Substitutions in a minibinder directed at Tissierellia endonuclease III

Target, endonuclease III from Tissierellia: MQSMTRKEAHEIAQILKENYPDLEPFLHAKNPFESLVATILSAQTTDRQVNKVTPALFAAYPDPEALSRAGEEEVMDYIRSIGFFRTKARNIILTAQKLVGDFGGKVPNTMEELMSLPGVGRKTANVVLANSFGQASMPVDTHVFRVSNRLGLSKSKNPEECEQDLRKILEEESWNYFHLSIIQHGRDICSARSPKCEICPLRDHCRYLDSMKKEGPSC

Starting minibinder: MTREKIVKDVRKILVEFFRFYKGEGEEEMGREWIADYLEELPTEENRQEAMEIFEEIFAELKAQR

Structure prediction before any mutation:
């Protein structure tokens, strides 16, 4: 079976854009600092849960200098309702300290500099670059990974390879919006438990659905 | 929600996960893969039960690879 073509990948991206024409970044953030902290907090936690705690957190610590001086226990109290709050509290304080000490109190805009920050891996850095700096990037979370593999946009076994597959077959200009739209699709339709294949606008391009047709419908 | 249904749901999810994912961080990625499912469960008791079931099925399916 032939690999998916760039033309078909373009069609998928267009269908997603048509189905979701007005998406904004899912984590609420006013500036790059807020985006960075919110993205660190979002690891293994839903965007909805993070958005519940960040208003009070950012009111108390509006910039890197304020957060760099924060007490760990006080920060934990603001974010106690989200998973892994102890480690996350430590990491955002350490990250703020590094921003102040090494980056002049500003969030850096390169992959290498971002990944040097505590709690910031490649996925987190990609999200910040896309959402805060408008750089073309392809963050791969579990939604992107799952949906891309189901559709056949990627045959990768890990998020890093998935990112490279997507970069190869999608036009750079589409990466930032594709990332948002495929996540929303993964939440609304192409869920892990019970994908809603009957109403999926991508069913004509979907290798997951094709494999199920050979074994009988089970969606 | 019954334990039997949770077992079915988690097994279905993880069977697909192992079809796609191979490499370091499998357990962490697997947990992220079912995170939305866990949040959708109606009670904290169901979520704790699902986490125990996740560990059992994850280990079972990994051993079959």

All structures and binding effects described here were computed, and none was measured.

Round 1. Arg19Leu, in helix 1 of the binder, was predicted to be harmless but brought no gain. Both residues formed a backbone hydrogen bond to target Lys157, which suggested that this contact depended little on the side chain. The starting sequence remained the working design.

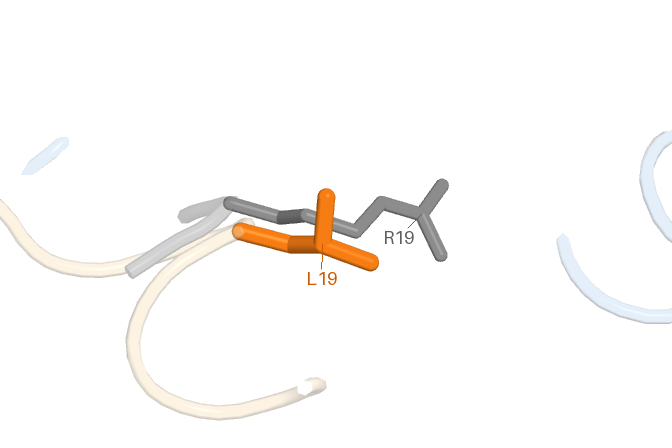
Arg19Leu, with no target residue near enough to be drawn; close-ups show the old side chain in gray, the new one in orange and target residues in blue. Throughout, dashed lines are the polar contacts of just the one model drawn; the text follows the consensus of the predictions, so the two can differ.

Round 2. With Ile13Arg, also in helix 1, the modelled interface deteriorated. Ile13 had rested against target Ala192 and Arg193, whereas the variant could not be placed on the target with confidence. A long, positively charged side chain was probably a poor match for a small nonpolar contact beside another arginine. Ile13 was retained.

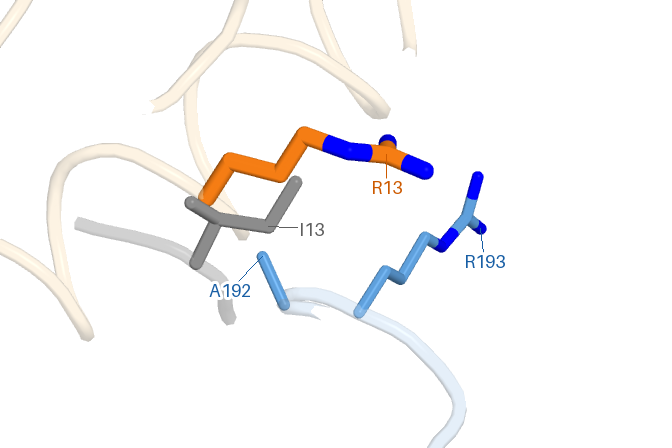
Ile13Arg beside target Ala192 and Arg193.

Round 3. Lys22Asp, in the loop following helix 1, underperformed in silico and was discarded. The backbone of Lys22 had been hydrogen-bonded to that of target Lys157, and with aspartate no reliable binding mode emerged. An acidic residue might have seemed a natural partner for a target lysine, but the shape of the loop may have mattered more than its charge.

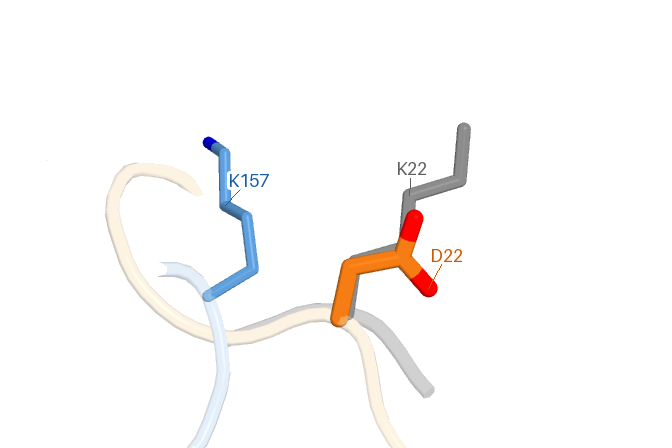
Lys22Asp and target Lys157.

Round 4. Met29Arg, in helix 2, was predicted to be harmful. The methionine had lain against target Thr142 and Pro159, and its replacement left the arrangement of the complex uncertain. These neighbours offer nonpolar surface and no opposing charge, so partly burying an arginine there was probably costly. The working design kept Met29.

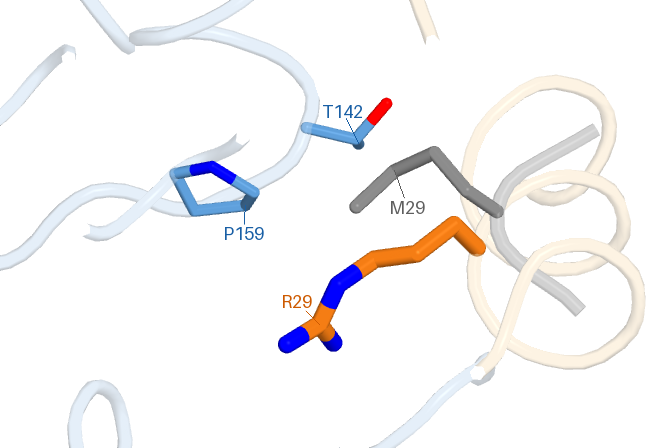
Met29Arg with target Thr142 and Pro159.

Round 5. The modelled interaction got weaker with Glu32Val, in helix 2. Glu32 had been in contact with target Gln44 and Thr142, but the valine variant had no dependable position on the target. Valine is shorter, cannot hydrogen-bond through its side chain and is less suited to helices, any of which could have contributed. It was not adopted.

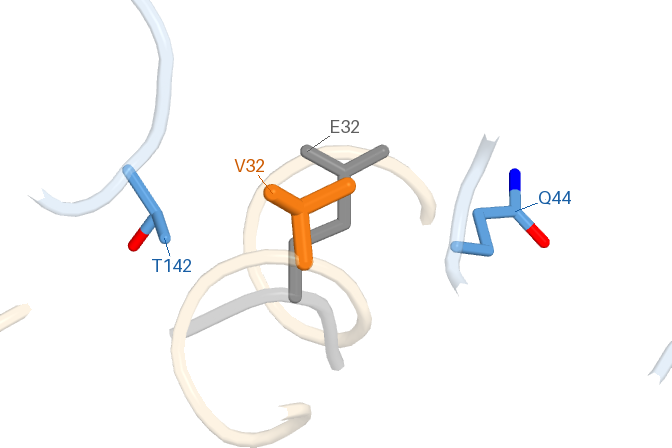
Glu32Val near target Gln44 and Thr142.

Round 6. Lys12Ile, in helix 1, outperformed the working design in silico. The lysine had only grazed target Arg193, whereas isoleucine settled against it. The substitution plausibly supplied a nonpolar surface for the hydrocarbon portion of the arginine while removing a positive charge from its vicinity. Ile12 was carried forward.

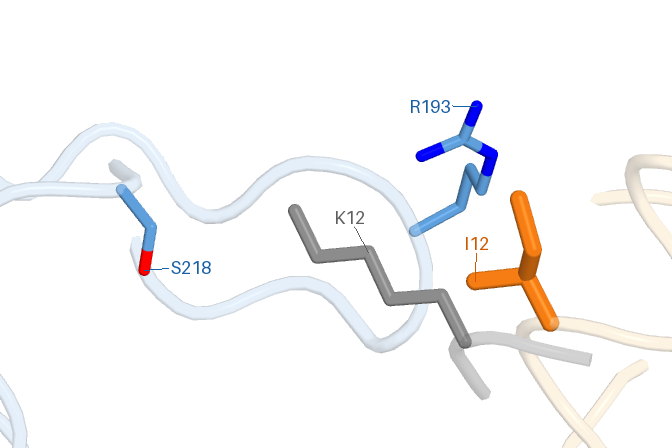
Lys12Ile with target Arg193 and Ser218.

Round 7. Asp36Tyr, in helix 2, was predicted to be harmful and was set aside. In the working design, Asp36 formed a hydrogen bond to target His143 and a salt bridge with target Arg187. With tyrosine, the prediction no longer settled on a trustworthy complex. A bulky, neutral ring was presumably unable to stand in for a compact carboxylate serving two polar partners.

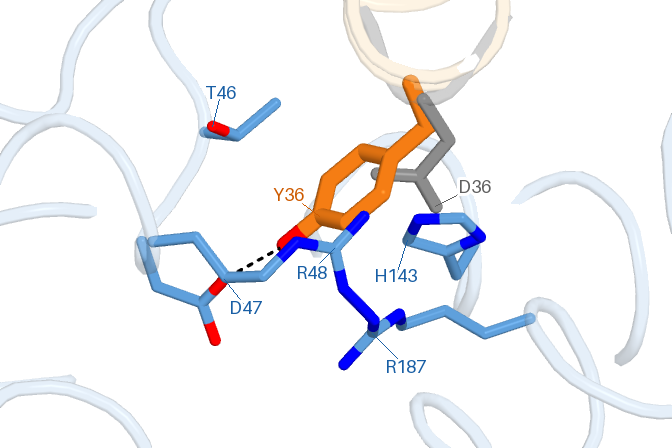
Asp36Tyr among target Thr46, Asp47, Arg48, His143 and Arg187.

Round 8. Ile12Arg, at the helix 1 position changed in round 6, made the modelled interface deteriorate. The packing of Ile12 on target Arg193 was lost, and the arginine found no persistent partner on the target. Both basic residues examined here thus fared worse than isoleucine, consistent with a preference for an uncharged, nonpolar neighbour beside Arg193. Ile12 stayed.

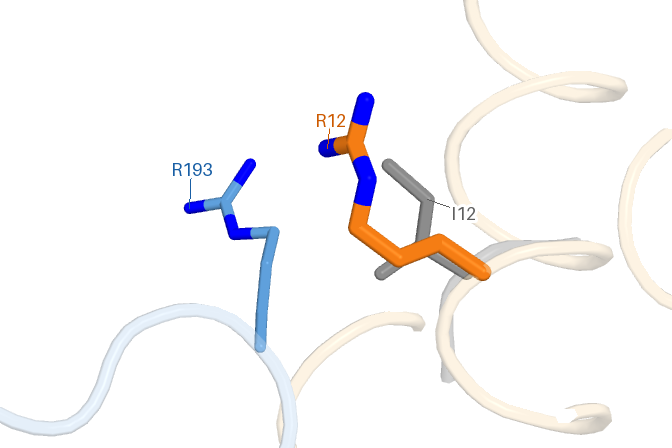
Ile12Arg next to target Arg193.

Round 9. Ile13Leu, in helix 1, underperformed in silico. Leucine touched the same target residues as isoleucine, Ala192 and Arg193, although binder Glu32 lost its contact with target Thr142 elsewhere. The local contacts did not account for the result. Taken with round 2, it suggested that the particular shape of isoleucine helped to seat the binder, and Ile13 was again retained.

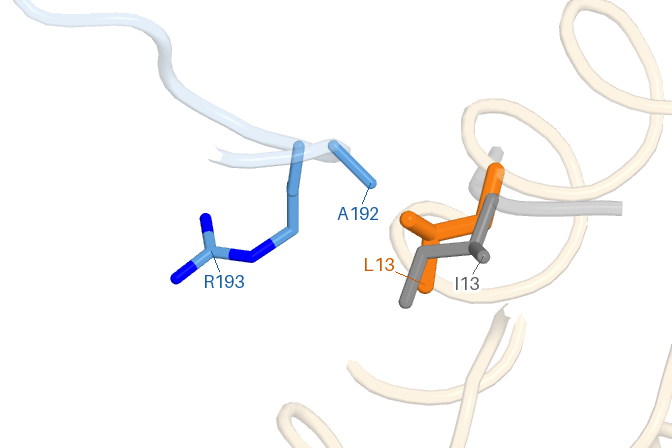
Ile13Leu against target Ala192 and Arg193.

Round 10. Asp36Asn, in helix 2, weakened the modelled interaction and was rejected. Asparagine preserved the hydrogen bond to target His143 but could not form the salt bridge with target Arg187. Because the two side chains are nearly the same size, this comparison pointed to the negative charge as important, a reading that also fitted the result with neutral tyrosine.

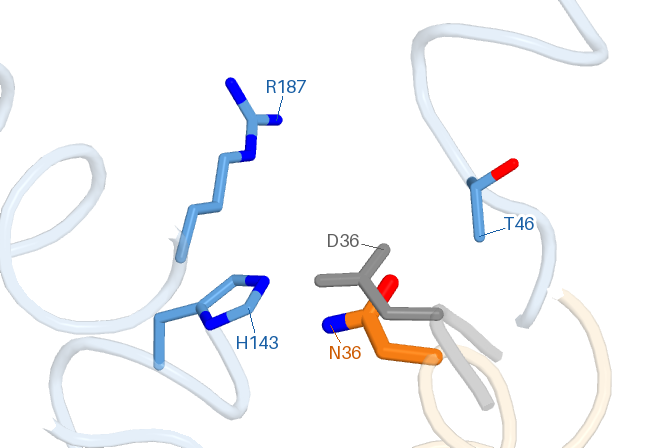
Asp36Asn with target Thr46, His143 and Arg187.

Round 11. The modelled interface was essentially unchanged by Glu28Asp, in helix 2. Glutamate and aspartate both lay against target Gln44, so this contact appeared to tolerate an acidic side chain shorter by one methylene group. With no advantage to the substitution, the working design kept Glu28.

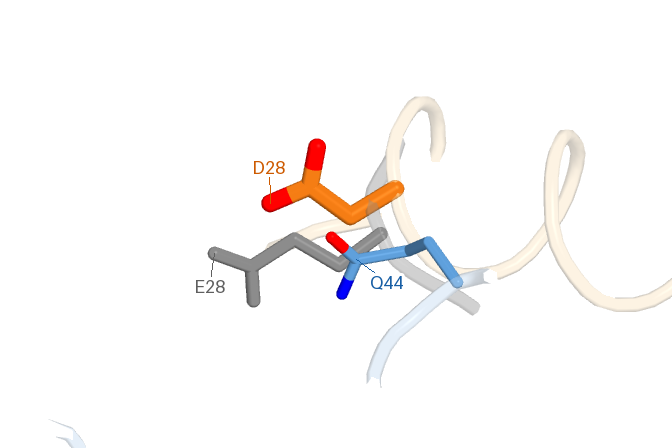
Glu28Asp alongside target Gln44.

Round 12. Tyr21His, in the binder loop, was predicted to be harmful. Tyrosine had spanned target Phe145, Asn158 and Pro159, while histidine reached only Phe145, and binder Arg19 lost its backbone hydrogen bond to target Lys157. Two contacts gained elsewhere, binder Trp33 on target Ala192 and a salt bridge from binder Glu40 to target Arg193, evidently did not compensate. The larger ring probably covered this patch better, and Tyr21 was kept.

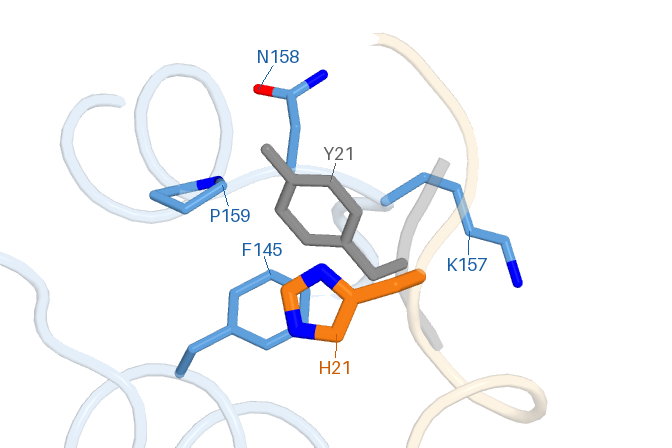
Tyr21His with target Phe145, Lys157, Asn158 and Pro159.

Round 13. With Lys22Pro, in the same loop, the modelled interaction got weaker. Whereas Lys22 had paired with target Lys157 backbone to backbone, the proline variant could not be positioned reliably. Proline restricts the main chain and lacks an amide hydrogen. Like aspartate in round 3, it may have disturbed the loop geometry needed for this pairing, so Lys22 remained.

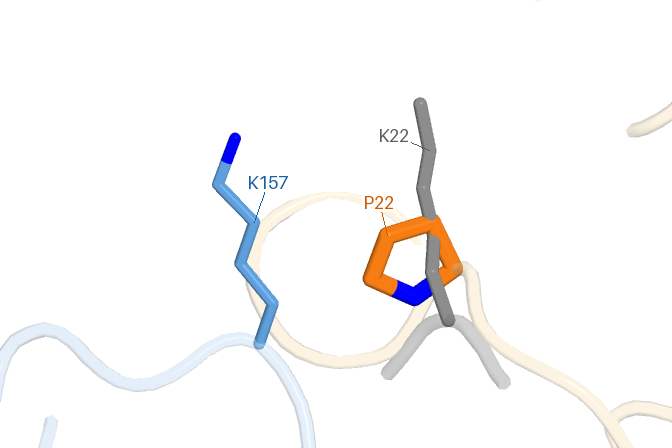
Lys22Pro beside target Lys157.

Round 14. Phe20Leu, at the end of helix 1, improved the modelled interface and entered the working design. Phenylalanine had contacted target Phe145, Asn149 and Arg150, whereas leucine packed only on Asn149. Nearby, binder Lys22 began to pack against target Lys157. The reduced contact at position 20 did not itself explain the gain, but a smaller nonpolar residue may have let the adjoining loop sit more comfortably on the target.

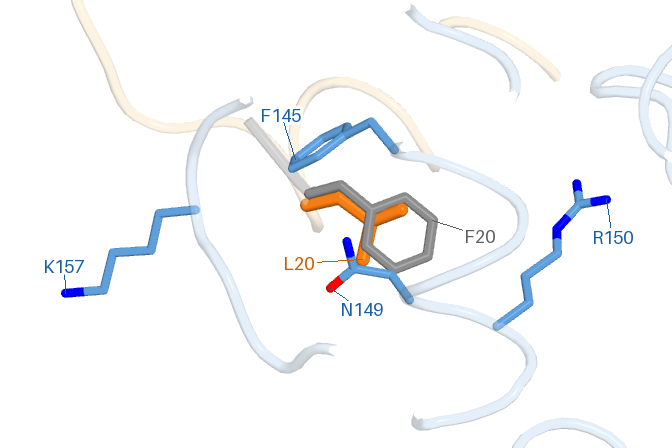
Phe20Leu with target Phe145, Asn149, Arg150 and Lys157.

Round 15. Ala35Leu, in helix 2, outperformed the working design in silico by a wide margin. Alanine had made no lasting contact with the target, while leucine reached Gln44 and Thr45 in a target loop. Binder Leu20 also gained packing on target Arg146, as did binder Trp33 on target Ala192, although binder Arg19 came close to the like charge of target Arg150. The longer, helix-compatible side chain probably filled unused space and steadied the wider interface. Leu35 was carried forward.

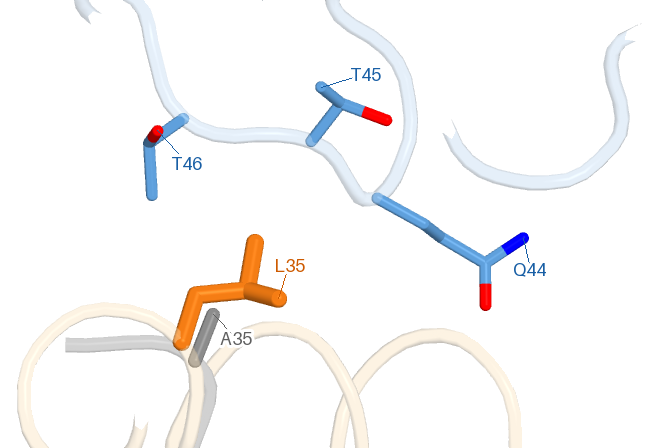
Ala35Leu facing target Gln44, Thr45 and Thr46.

Round 16. Glu16Ser, in helix 1, was predicted to be harmful. Glutamate had both packed against target Arg150 and formed a salt bridge with it, and serine offered only a hydrogen bond. Elsewhere, binder Glu28 gained a hydrogen bond to target Gln44, binder Glu32 touched target Thr142, and binder Arg19 was no longer close to Arg150. The loss of charge pairing and reach apparently outweighed these changes, and Glu16 was retained.

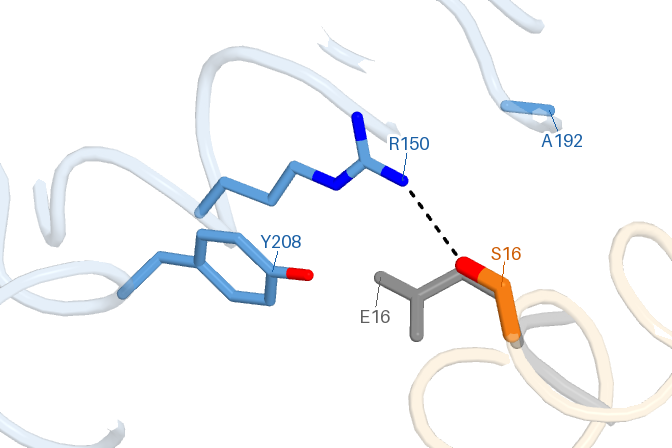
Glu16Ser with target Arg150, Ala192 and Tyr208.

Round 17. Leu20Met, at the end of helix 1, performed about as well as the working design in silico. Leucine by then lay against target Phe145, Arg146 and Asn149, and methionine kept these contacts while extending to Arg150. The site seemed to accept either aliphatic side chain, with the additional contact bringing no evident benefit. Leu20 was left in place.

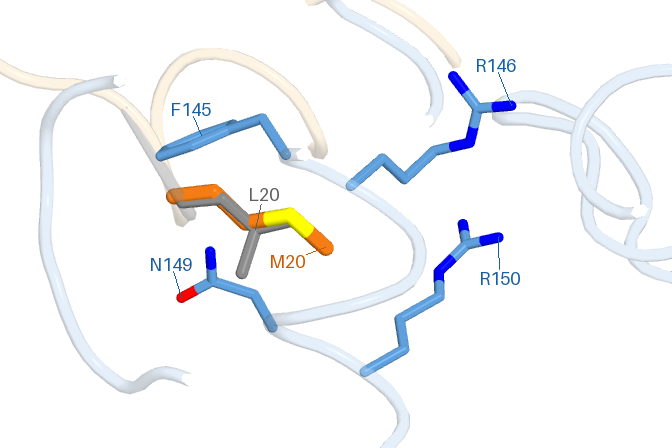
Leu20Met among target Phe145, Arg146, Asn149 and Arg150.

Round 18. The modelled interface deteriorated sharply with Leu20Glu, at the same helix 1 position. Where leucine had packed on target Phe145, Arg146 and Asn149, glutamate merely brushed Phe145, Asn149, Ser156 and Lys157. Binder Trp33 also lost its contact with target Ala192, and binder Arg19 was no longer near target Arg150. Despite the basic residues nearby, the carboxylate formed no salt bridge, suggesting that this site called for nonpolar packing. The substitution was discarded.

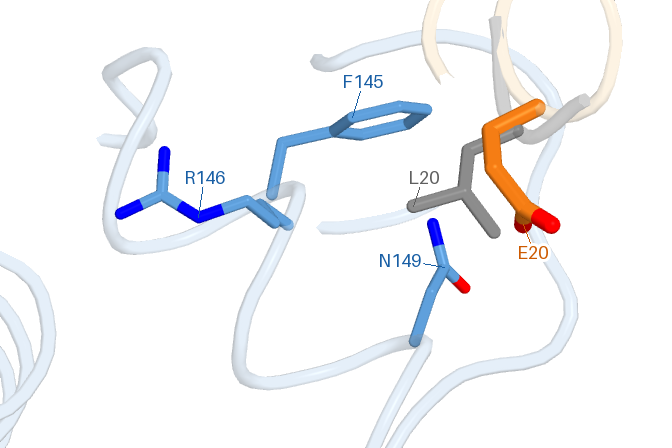
Leu20Glu with target Phe145, Arg146 and Asn149.

The best design overall was that of round 15, which carried Lys12Ile/Phe20Leu/Ala35Leu. It far outperformed the starting minibinder in silico, and its interface was predicted with confidence.

Final minibinder: MTREKIVKDVRIILVEFFRLYKGEGEEEMGREWILDYLEELPTEENRQEAMEIFEEIFAELKAQR

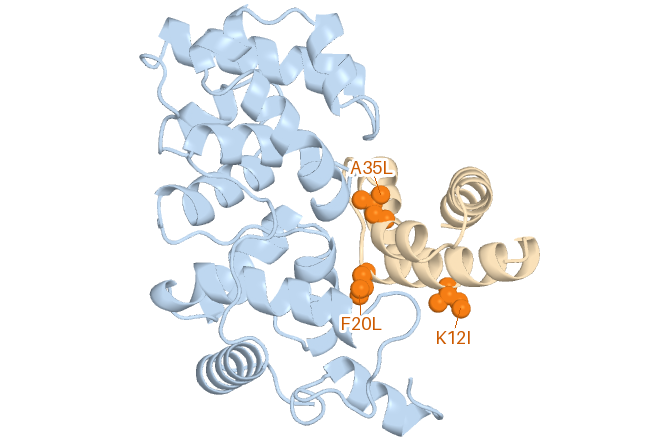
The whole final complex, with the target in pale blue, the binder in pale orange and the side chains that differ from the start as orange spheres.

The predictions favored nonpolar side chains of suitable size at several binder positions. These were isoleucine at 12 and 13 against target Arg193 and, for 13, Ala192; leucine or methionine at 20 against target Phe145, Arg146 and Asn149; and leucine at 35 against target Gln44 and Thr45. Tyrosine was preferred at 21, over target Phe145 and Pro159. Binder Trp33 packed on target Thr142, Phe145, Arg146 and Ala192, though it was never varied.

The predictions also favored acidic residues where they paired directly with the target: binder Glu16 with Arg150, and binder Asp36 with Arg187 and His143. Further salt bridges, not tested by substitution, joined binder Asp9 and Glu40 to target Arg193 and binder Glu39 to target Arg48. Binder Glu32 was best retained beside target Gln44, as was binder Lys22, with its backbone bond to target Lys157. Met29 was preferred to arginine, although it was not among the final contacts. Positions 19 and 28 each tolerated the one alternative examined.

On this evidence, the changes to avoid were positive charge at binder positions 12, 13 and 29, negative charge at 20, neutral replacements at 16 and 36, histidine at 21, aspartate or proline at 22, and valine at 32. Even leucine for isoleucine at 13 was disfavored, so side-chain shape appeared to matter alongside charge and polarity.